# Tuning a nanobody against a Nocardioides response regulator

A phenylalanine juts from a helix of this Nocardioides response regulator, offering a binder a broad hydrophobic ring. Two aspartates, a histidine and an arginine lie along the same helix, and a nearby loop leads into a second helix to complete the site.

Target sequence: MCVRSLVADDEPDIRDFIGHVLARAGHDVTTAGDGAEVLERASEDHFDLVVVDHHMPRMTGLAVADELSRASPDTKVLVMSGDLDVGREHPHFLPKPFNRGEFMAAVDSLLGLTG

Starting nanobody (VHH): DVQLVESGGGLVQPGGSLRLSCAASGFLDEIVYMSWFRQAPGKEREFIGAINYDGSLTYYAVSEKGRFTISRDNSKNTLYLQMNSLRPEDTAVYYCAASEFLTGPRVAAYYDYWGQGTLVTVSS

Every structure and outcome here is computed, reflecting a model's assessment of the interface with no laboratory measurement. Each variant adds one mutation to the template, meaning the best design so far. Residues are numbered sequentially along each chain, without an antibody numbering scheme.

## 1. G104Y

Gly104, in the binder's CDR3, makes no steady contact with the target. With tyrosine in its place, the model finds binding far less likely and cannot settle on a pose. Glycine may allow a backbone turn or a close approach that a bulky residue hinders.

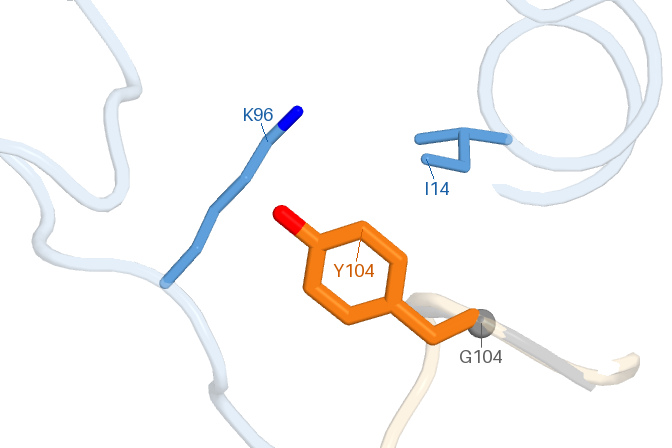
G104Y near target Ile14 and Lys96, with the old residue in gray, the new one in orange and target residues in blue. The close-ups each come from a single predicted structure, whose polar contacts are dashed; the description keeps to bonds found in a majority of the models.

## 2. P105I

The next CDR3 residue, Pro105, rests against target Asp13. Changing it to isoleucine lowers the predicted likelihood of binding, and no reliable complex emerges. Both residues are nonpolar, so the missing ingredient may be the proline ring's restraint on the backbone.

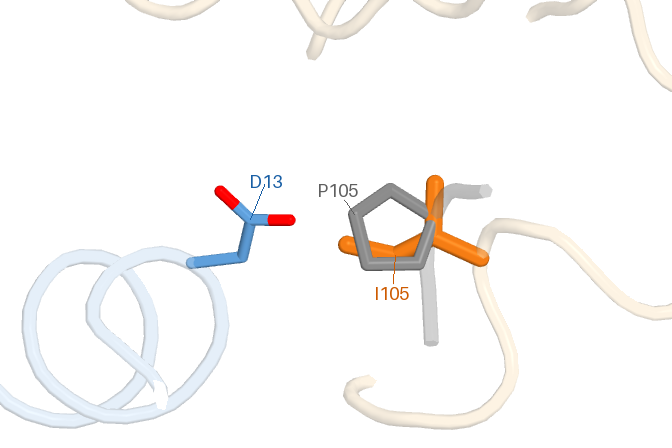
P105I beside target Asp13.

## 3. L102I

CDR3 Leu102 nestles among target Phe17, Ile18, Val21, Phe98, Asn99, Arg100 and Phe103, and its backbone hydrogen-bonds to that of Phe98. Its isomer isoleucine makes the nanobody less likely to bind, by the model, and leaves its placement uncertain. Isoleucine branches closer to the backbone, which may fit this pocket poorly despite similar volume and hydrophobicity.

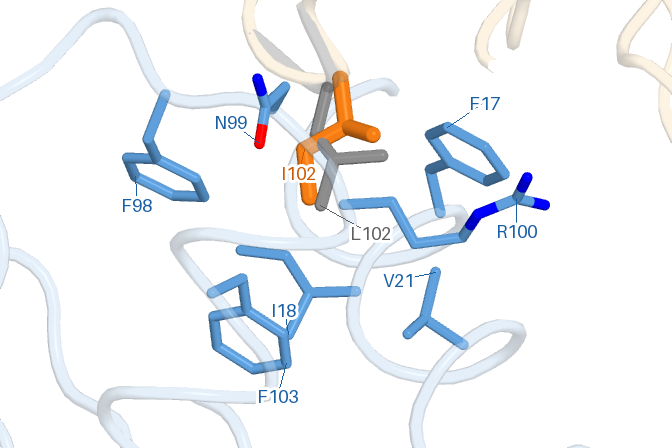
L102I among target residues including Phe17, Val21 and Phe98.

## 4. Y33I

Tyr33 in CDR1 leans on target Phe17 and is replaced here by isoleucine. The model rates this variant more likely to bind, and it becomes the template.

Ile33 still meets Phe17, while binder Leu102 loses touch with target Ile18 and binder Pro105 with target Asp13. These contacts do not explain the gain, though a compact aliphatic side chain may sit more comfortably against the ring.

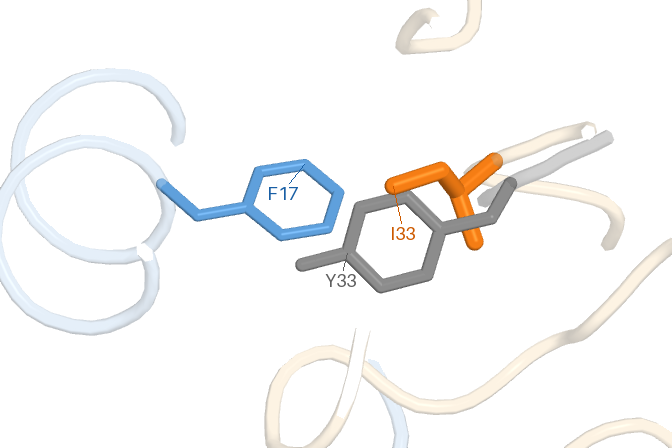
Y33I next to target Phe17.

## 5. G104Y

Tyrosine again replaces CDR3 Gly104, which still has no steady partner in the Ile33 template. Binding is predicted to be less likely, so glycine stays.

This time a pose forms, with Tyr104 against target Glu11 and Ile14. Binder Pro105 regains target Asp13, but binder Tyr53 leaves target Phe17. Added contacts need not help, perhaps because making room for them disturbs the existing fit.

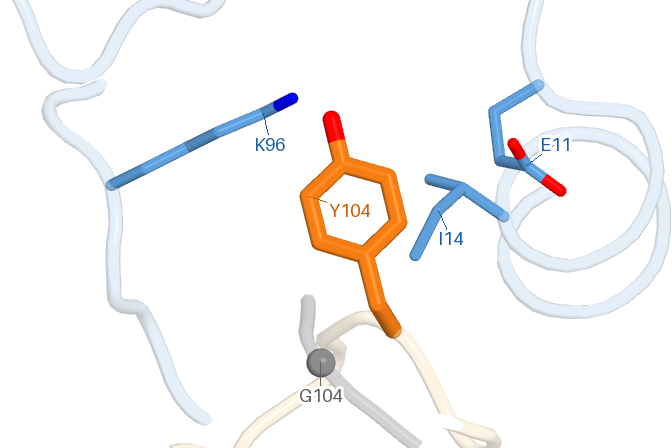
G104Y with target Glu11, Ile14 and Lys96.

## 6. F101G

Phe101 in CDR3 lies across the target loop formed by Pro97, Phe98 and Asn99. Stripped to glycine, it gives a variant that is far less likely to bind, by the model, and has no dependable pose. The mutation removes a wide packing surface and probably loosens CDR3 right beside Leu102.

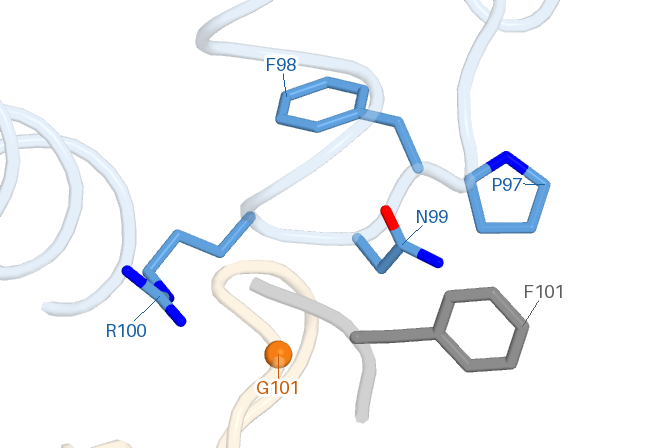
F101G alongside target Pro97, Phe98, Asn99 and Arg100.

## 7. D54N

Asp54 in CDR2 hydrogen-bonds to target His20 and forms a salt bridge with target Arg24. Asparagine has nearly the same shape but no charge. The computed likelihood of binding drops sharply, and the nanobody cannot be placed with confidence. So large an effect from a near match in shape suggests that the negative charge facing Arg24 matters.

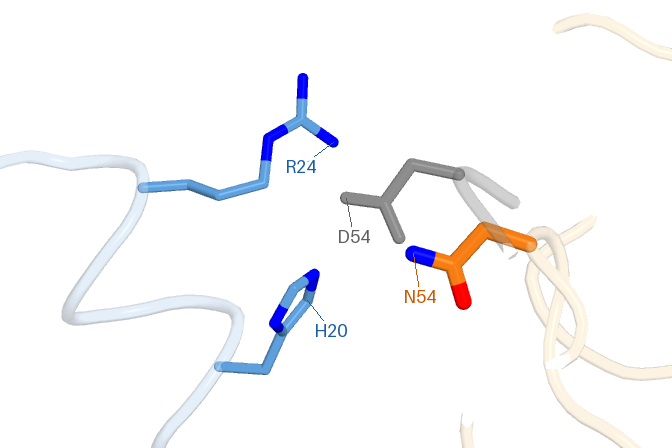
D54N with target His20 and Arg24.

## 8. V32M

Val32 in CDR1 touches target Phe17 and Arg100. With the longer, flexible methionine, the model finds binding about as likely as before, and the template keeps valine. Met32 reaches the same two residues, so extra length alone appears to add little.

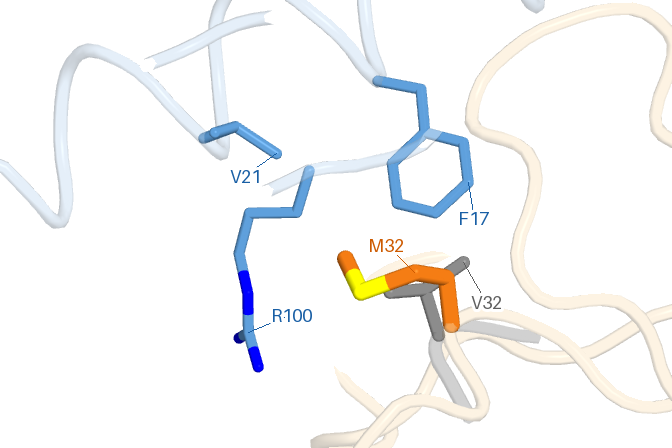
V32M near target Phe17, Val21 and Arg100.

## 9. Y59G

CDR2 Tyr59, which sits against target Asp13, is cut back to glycine. According to the model, the result is less likely to bind.

Gly59 only grazes Asp13, and the interface shifts. Binder Leu57 picks up target Asp16, and binder Pro105 picks up target Ile14 and Phe17, but binder Val32, Tyr53 and Leu102 all lose Phe17. The tyrosine may help seat the nanobody so that these other residues can close around the ring.

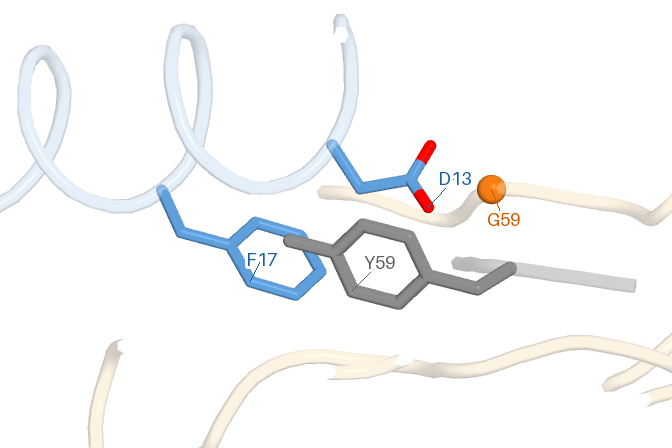
Y59G with target Asp13 and Phe17.

## 10. L102W

In the current template, CDR3 Leu102 contacts target Phe17, Val21, Phe98, Asn99, Arg100 and Phe103 and keeps its backbone bond to Phe98. Substituting tryptophan makes predicted binding far less likely, with no convincing pose. The double ring is probably too large for the space between the target's helices.

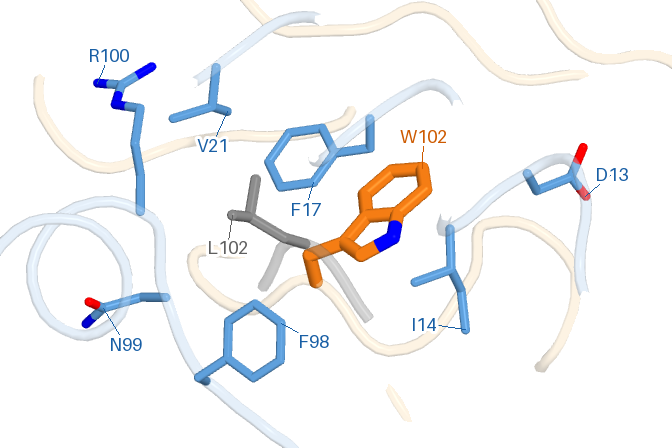
L102W amid target residues including Ile14, Phe17, Val21 and Phe98.

## 11. Y53Q

Tyr53 in CDR2 lies against target Phe17 and His20, and glutamine swaps its ring for a flexible amide. The model judges this variant less likely to bind.

Gln53 hydrogen-bonds to target Arg100 but gives up both ring contacts, and binder Asn52 also loses Phe17. A surface hydrogen bond competes with water and may not repay the lost packing.

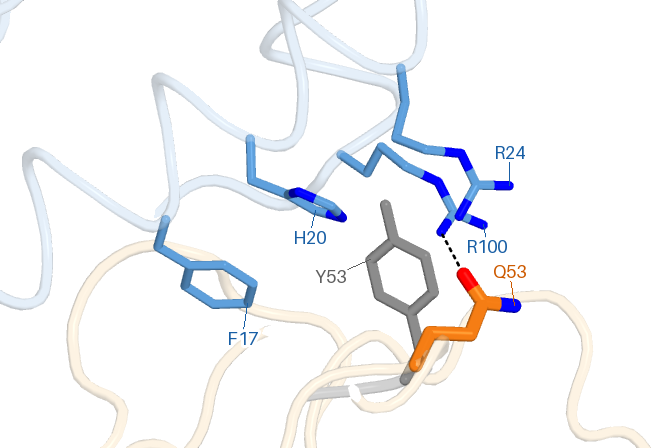
Y53Q with target Phe17, His20, Arg24 and Arg100.

## 12. L57F

CDR2 Leu57 also touches target Phe17 and His20. Phenylalanine here leaves the nanobody far less likely to bind in the model, which finds no trustworthy arrangement for the pair. Aromatic neighbours do not guarantee room for another ring, and this one may be too large or too flat for the gap.

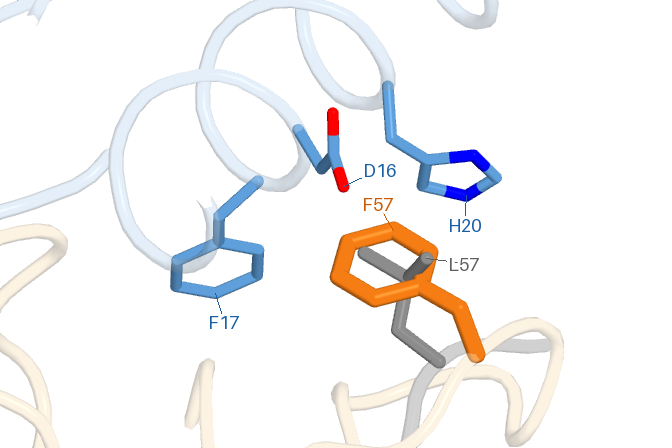
L57F near target Asp16, Phe17 and His20.

## 13. L57I

The same leucine, set against target Phe17 and His20, now becomes isoleucine. Again the modelled chance of binding falls steeply.

Ile57 keeps His20 but misses Phe17, while binder Pro105 regains target Asp13. Taken with the phenylalanine variant, this suggests that the position depends on leucine's particular shape to span both target rings.

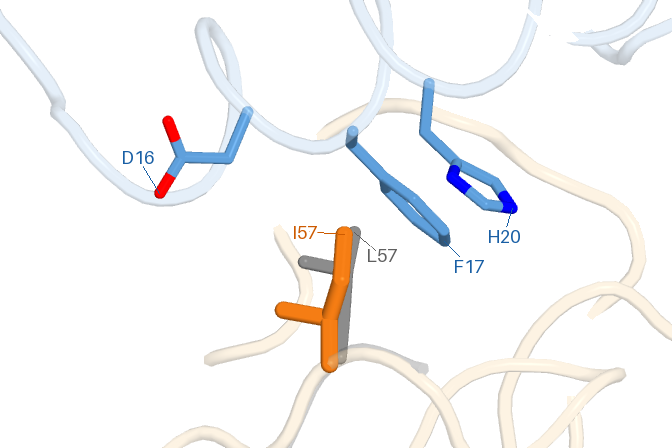
L57I near target Asp16, Phe17 and His20.

## 14. F101Y

Tyrosine adds a hydroxyl to CDR3 Phe101, the ring covering target Pro97, Phe98 and Asn99. This variant is more likely to bind, by the model, so Tyr101 joins Ile33 in the template.

The ring covers the same residues and no new hydrogen bond appears, leaving the gain unexplained by contacts. A polar tip may simply suit a ring that is partly exposed to water.

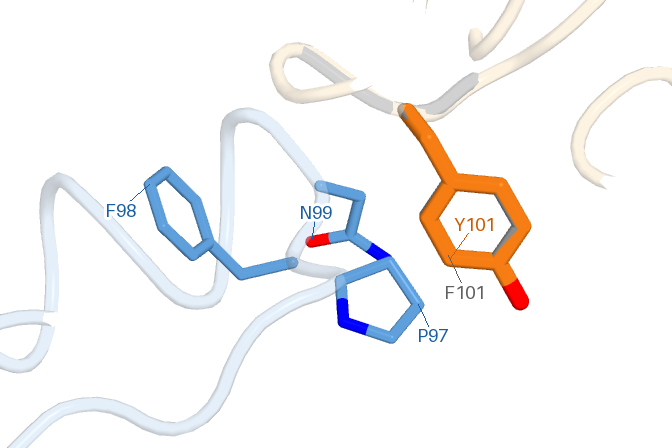
F101Y against target Pro97, Phe98 and Asn99.

## 15. V32Y

CDR1 Val32, still in contact with target Phe17 and Arg100, is changed to tyrosine. The model now considers binding far more likely, and the mutation is carried forward with Ile33 and Tyr101.

Tyr32 keeps both contacts, extends to target His20 and Val21, and hydrogen-bonds to His20. Target Arg100 gains a hydrogen bond from the backbone of binder Ile31 and packing from binder Tyr53, while binder Tyr59 hydrogen-bonds to target Asp16. In exchange, binder Asn52, Leu102 and Thr103 lose target Phe17, Phe103 and Lys96, respectively. Since methionine made no clear difference, the benefit probably comes from a rigid ring with a hydrogen-bonding tip.

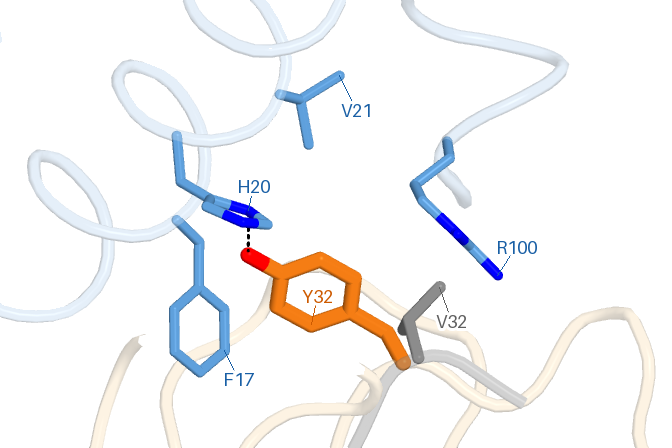
V32Y with target Phe17, His20, Val21 and Arg100.

## 16. L102G

CDR3 Leu102 now sits among target Phe17, Ile18, Val21, Phe98, Asn99 and Arg100, with its backbone bond intact. Reducing it to glycine makes the nanobody far less likely to bind, the model predicts.

Gly102 merely brushes target Asp13, Phe17 and Phe98, and the backbone bond is gone. Binder Thr103 moves onto Phe17 and Phe98, and binder Tyr110 meets target Pro97. In CDR1, Tyr32 loses target Val21 and its bond to His20, and Ile33 loses Phe17. Leucine thus seems to anchor more than its own loop.

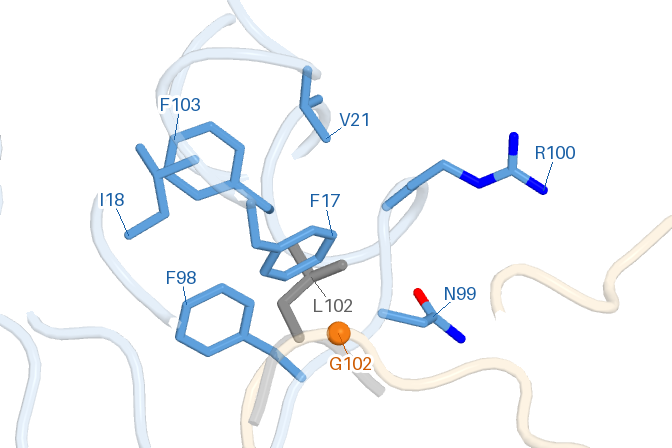
L102G among target residues including Phe17, Ile18, Val21 and Phe98.

## 17. D29E

Asp29 in CDR1 hydrogen-bonds through its backbone to target Arg100. Lengthening it to glutamate leaves the predicted likelihood of binding essentially unchanged, and aspartate is retained. Glu29 makes the same bond, which plausibly depends little on the side chain.

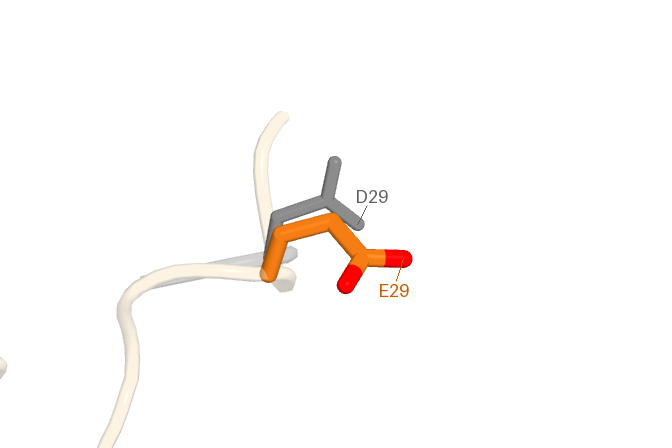
D29E in the binder, with no target residue near enough to be drawn.

## 18. Y101N

CDR3 Tyr101, spread over target Pro97, Phe98 and Asn99, is replaced by the smaller, polar asparagine. By the model, binding becomes far less likely, so tyrosine stays. Asn101 reaches only Pro97. Together with the glycine variant, this suggests that covering the loop takes a ring, and polarity alone cannot replace it.

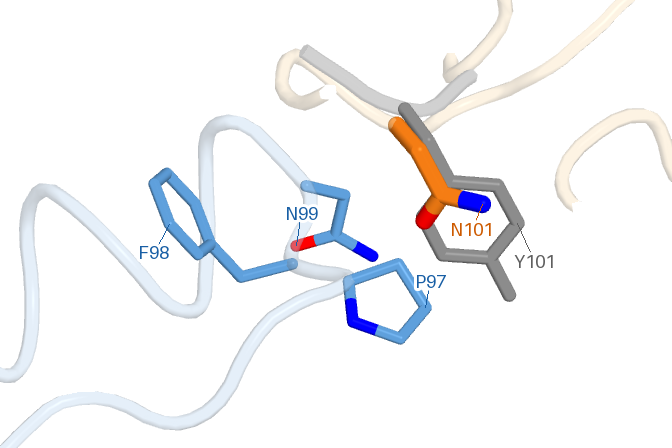
Y101N beside target Pro97, Phe98 and Asn99.

## The best design and what the target wants

The best design carries V32Y, Y33I and F101Y. It is predicted to be far more likely to bind than the starting nanobody, and its interface is modelled with confidence.

Final sequence: DVQLVESGGGLVQPGGSLRLSCAASGFLDEIYIMSWFRQAPGKEREFIGAINYDGSLTYYAVSEKGRFTISRDNSKNTLYLQMNSLRPEDTAVYYCAASEYLTGPRVAAYYDYWGQGTLVTVSS

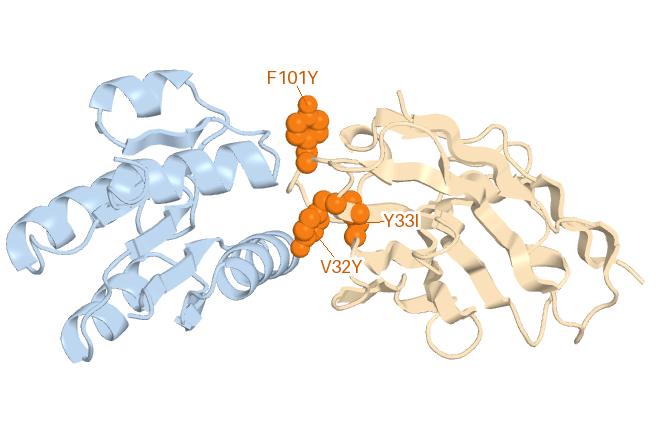
The whole final complex, with the target in pale blue, the binder in pale orange and side chains that differ from the start as orange spheres.

The predictions favor a binder that surrounds target Phe17 and His20 while holding the loop from Pro97 to Asn99. In CDR3, that means leucine at 102 to fill the pocket and bond to the loop's backbone, with an aromatic ring at 101, preferably tyrosine. Gly104 and Pro105 are preferred to the replacements tried, possibly for the shape they give CDR3.

In CDR1, the model favors tyrosine at 32, which combines packing with a hydrogen bond to target His20, and isoleucine over tyrosine at 33. Position 29 accepts either acidic residue. In CDR2, it favors tyrosines at 53 and 59, leucine at 57 and a negative charge at 54 opposite target Arg24. Binder Arg106 also pairs with target Asp13, although no variant tests that salt bridge.

The changes to avoid, on these predictions, are removing the rings at binder positions 53, 59 or 101, neutralizing Asp54, adding bulk at 104, and reshaping Leu57 or Leu102, where even isoleucine makes modelled binding less likely.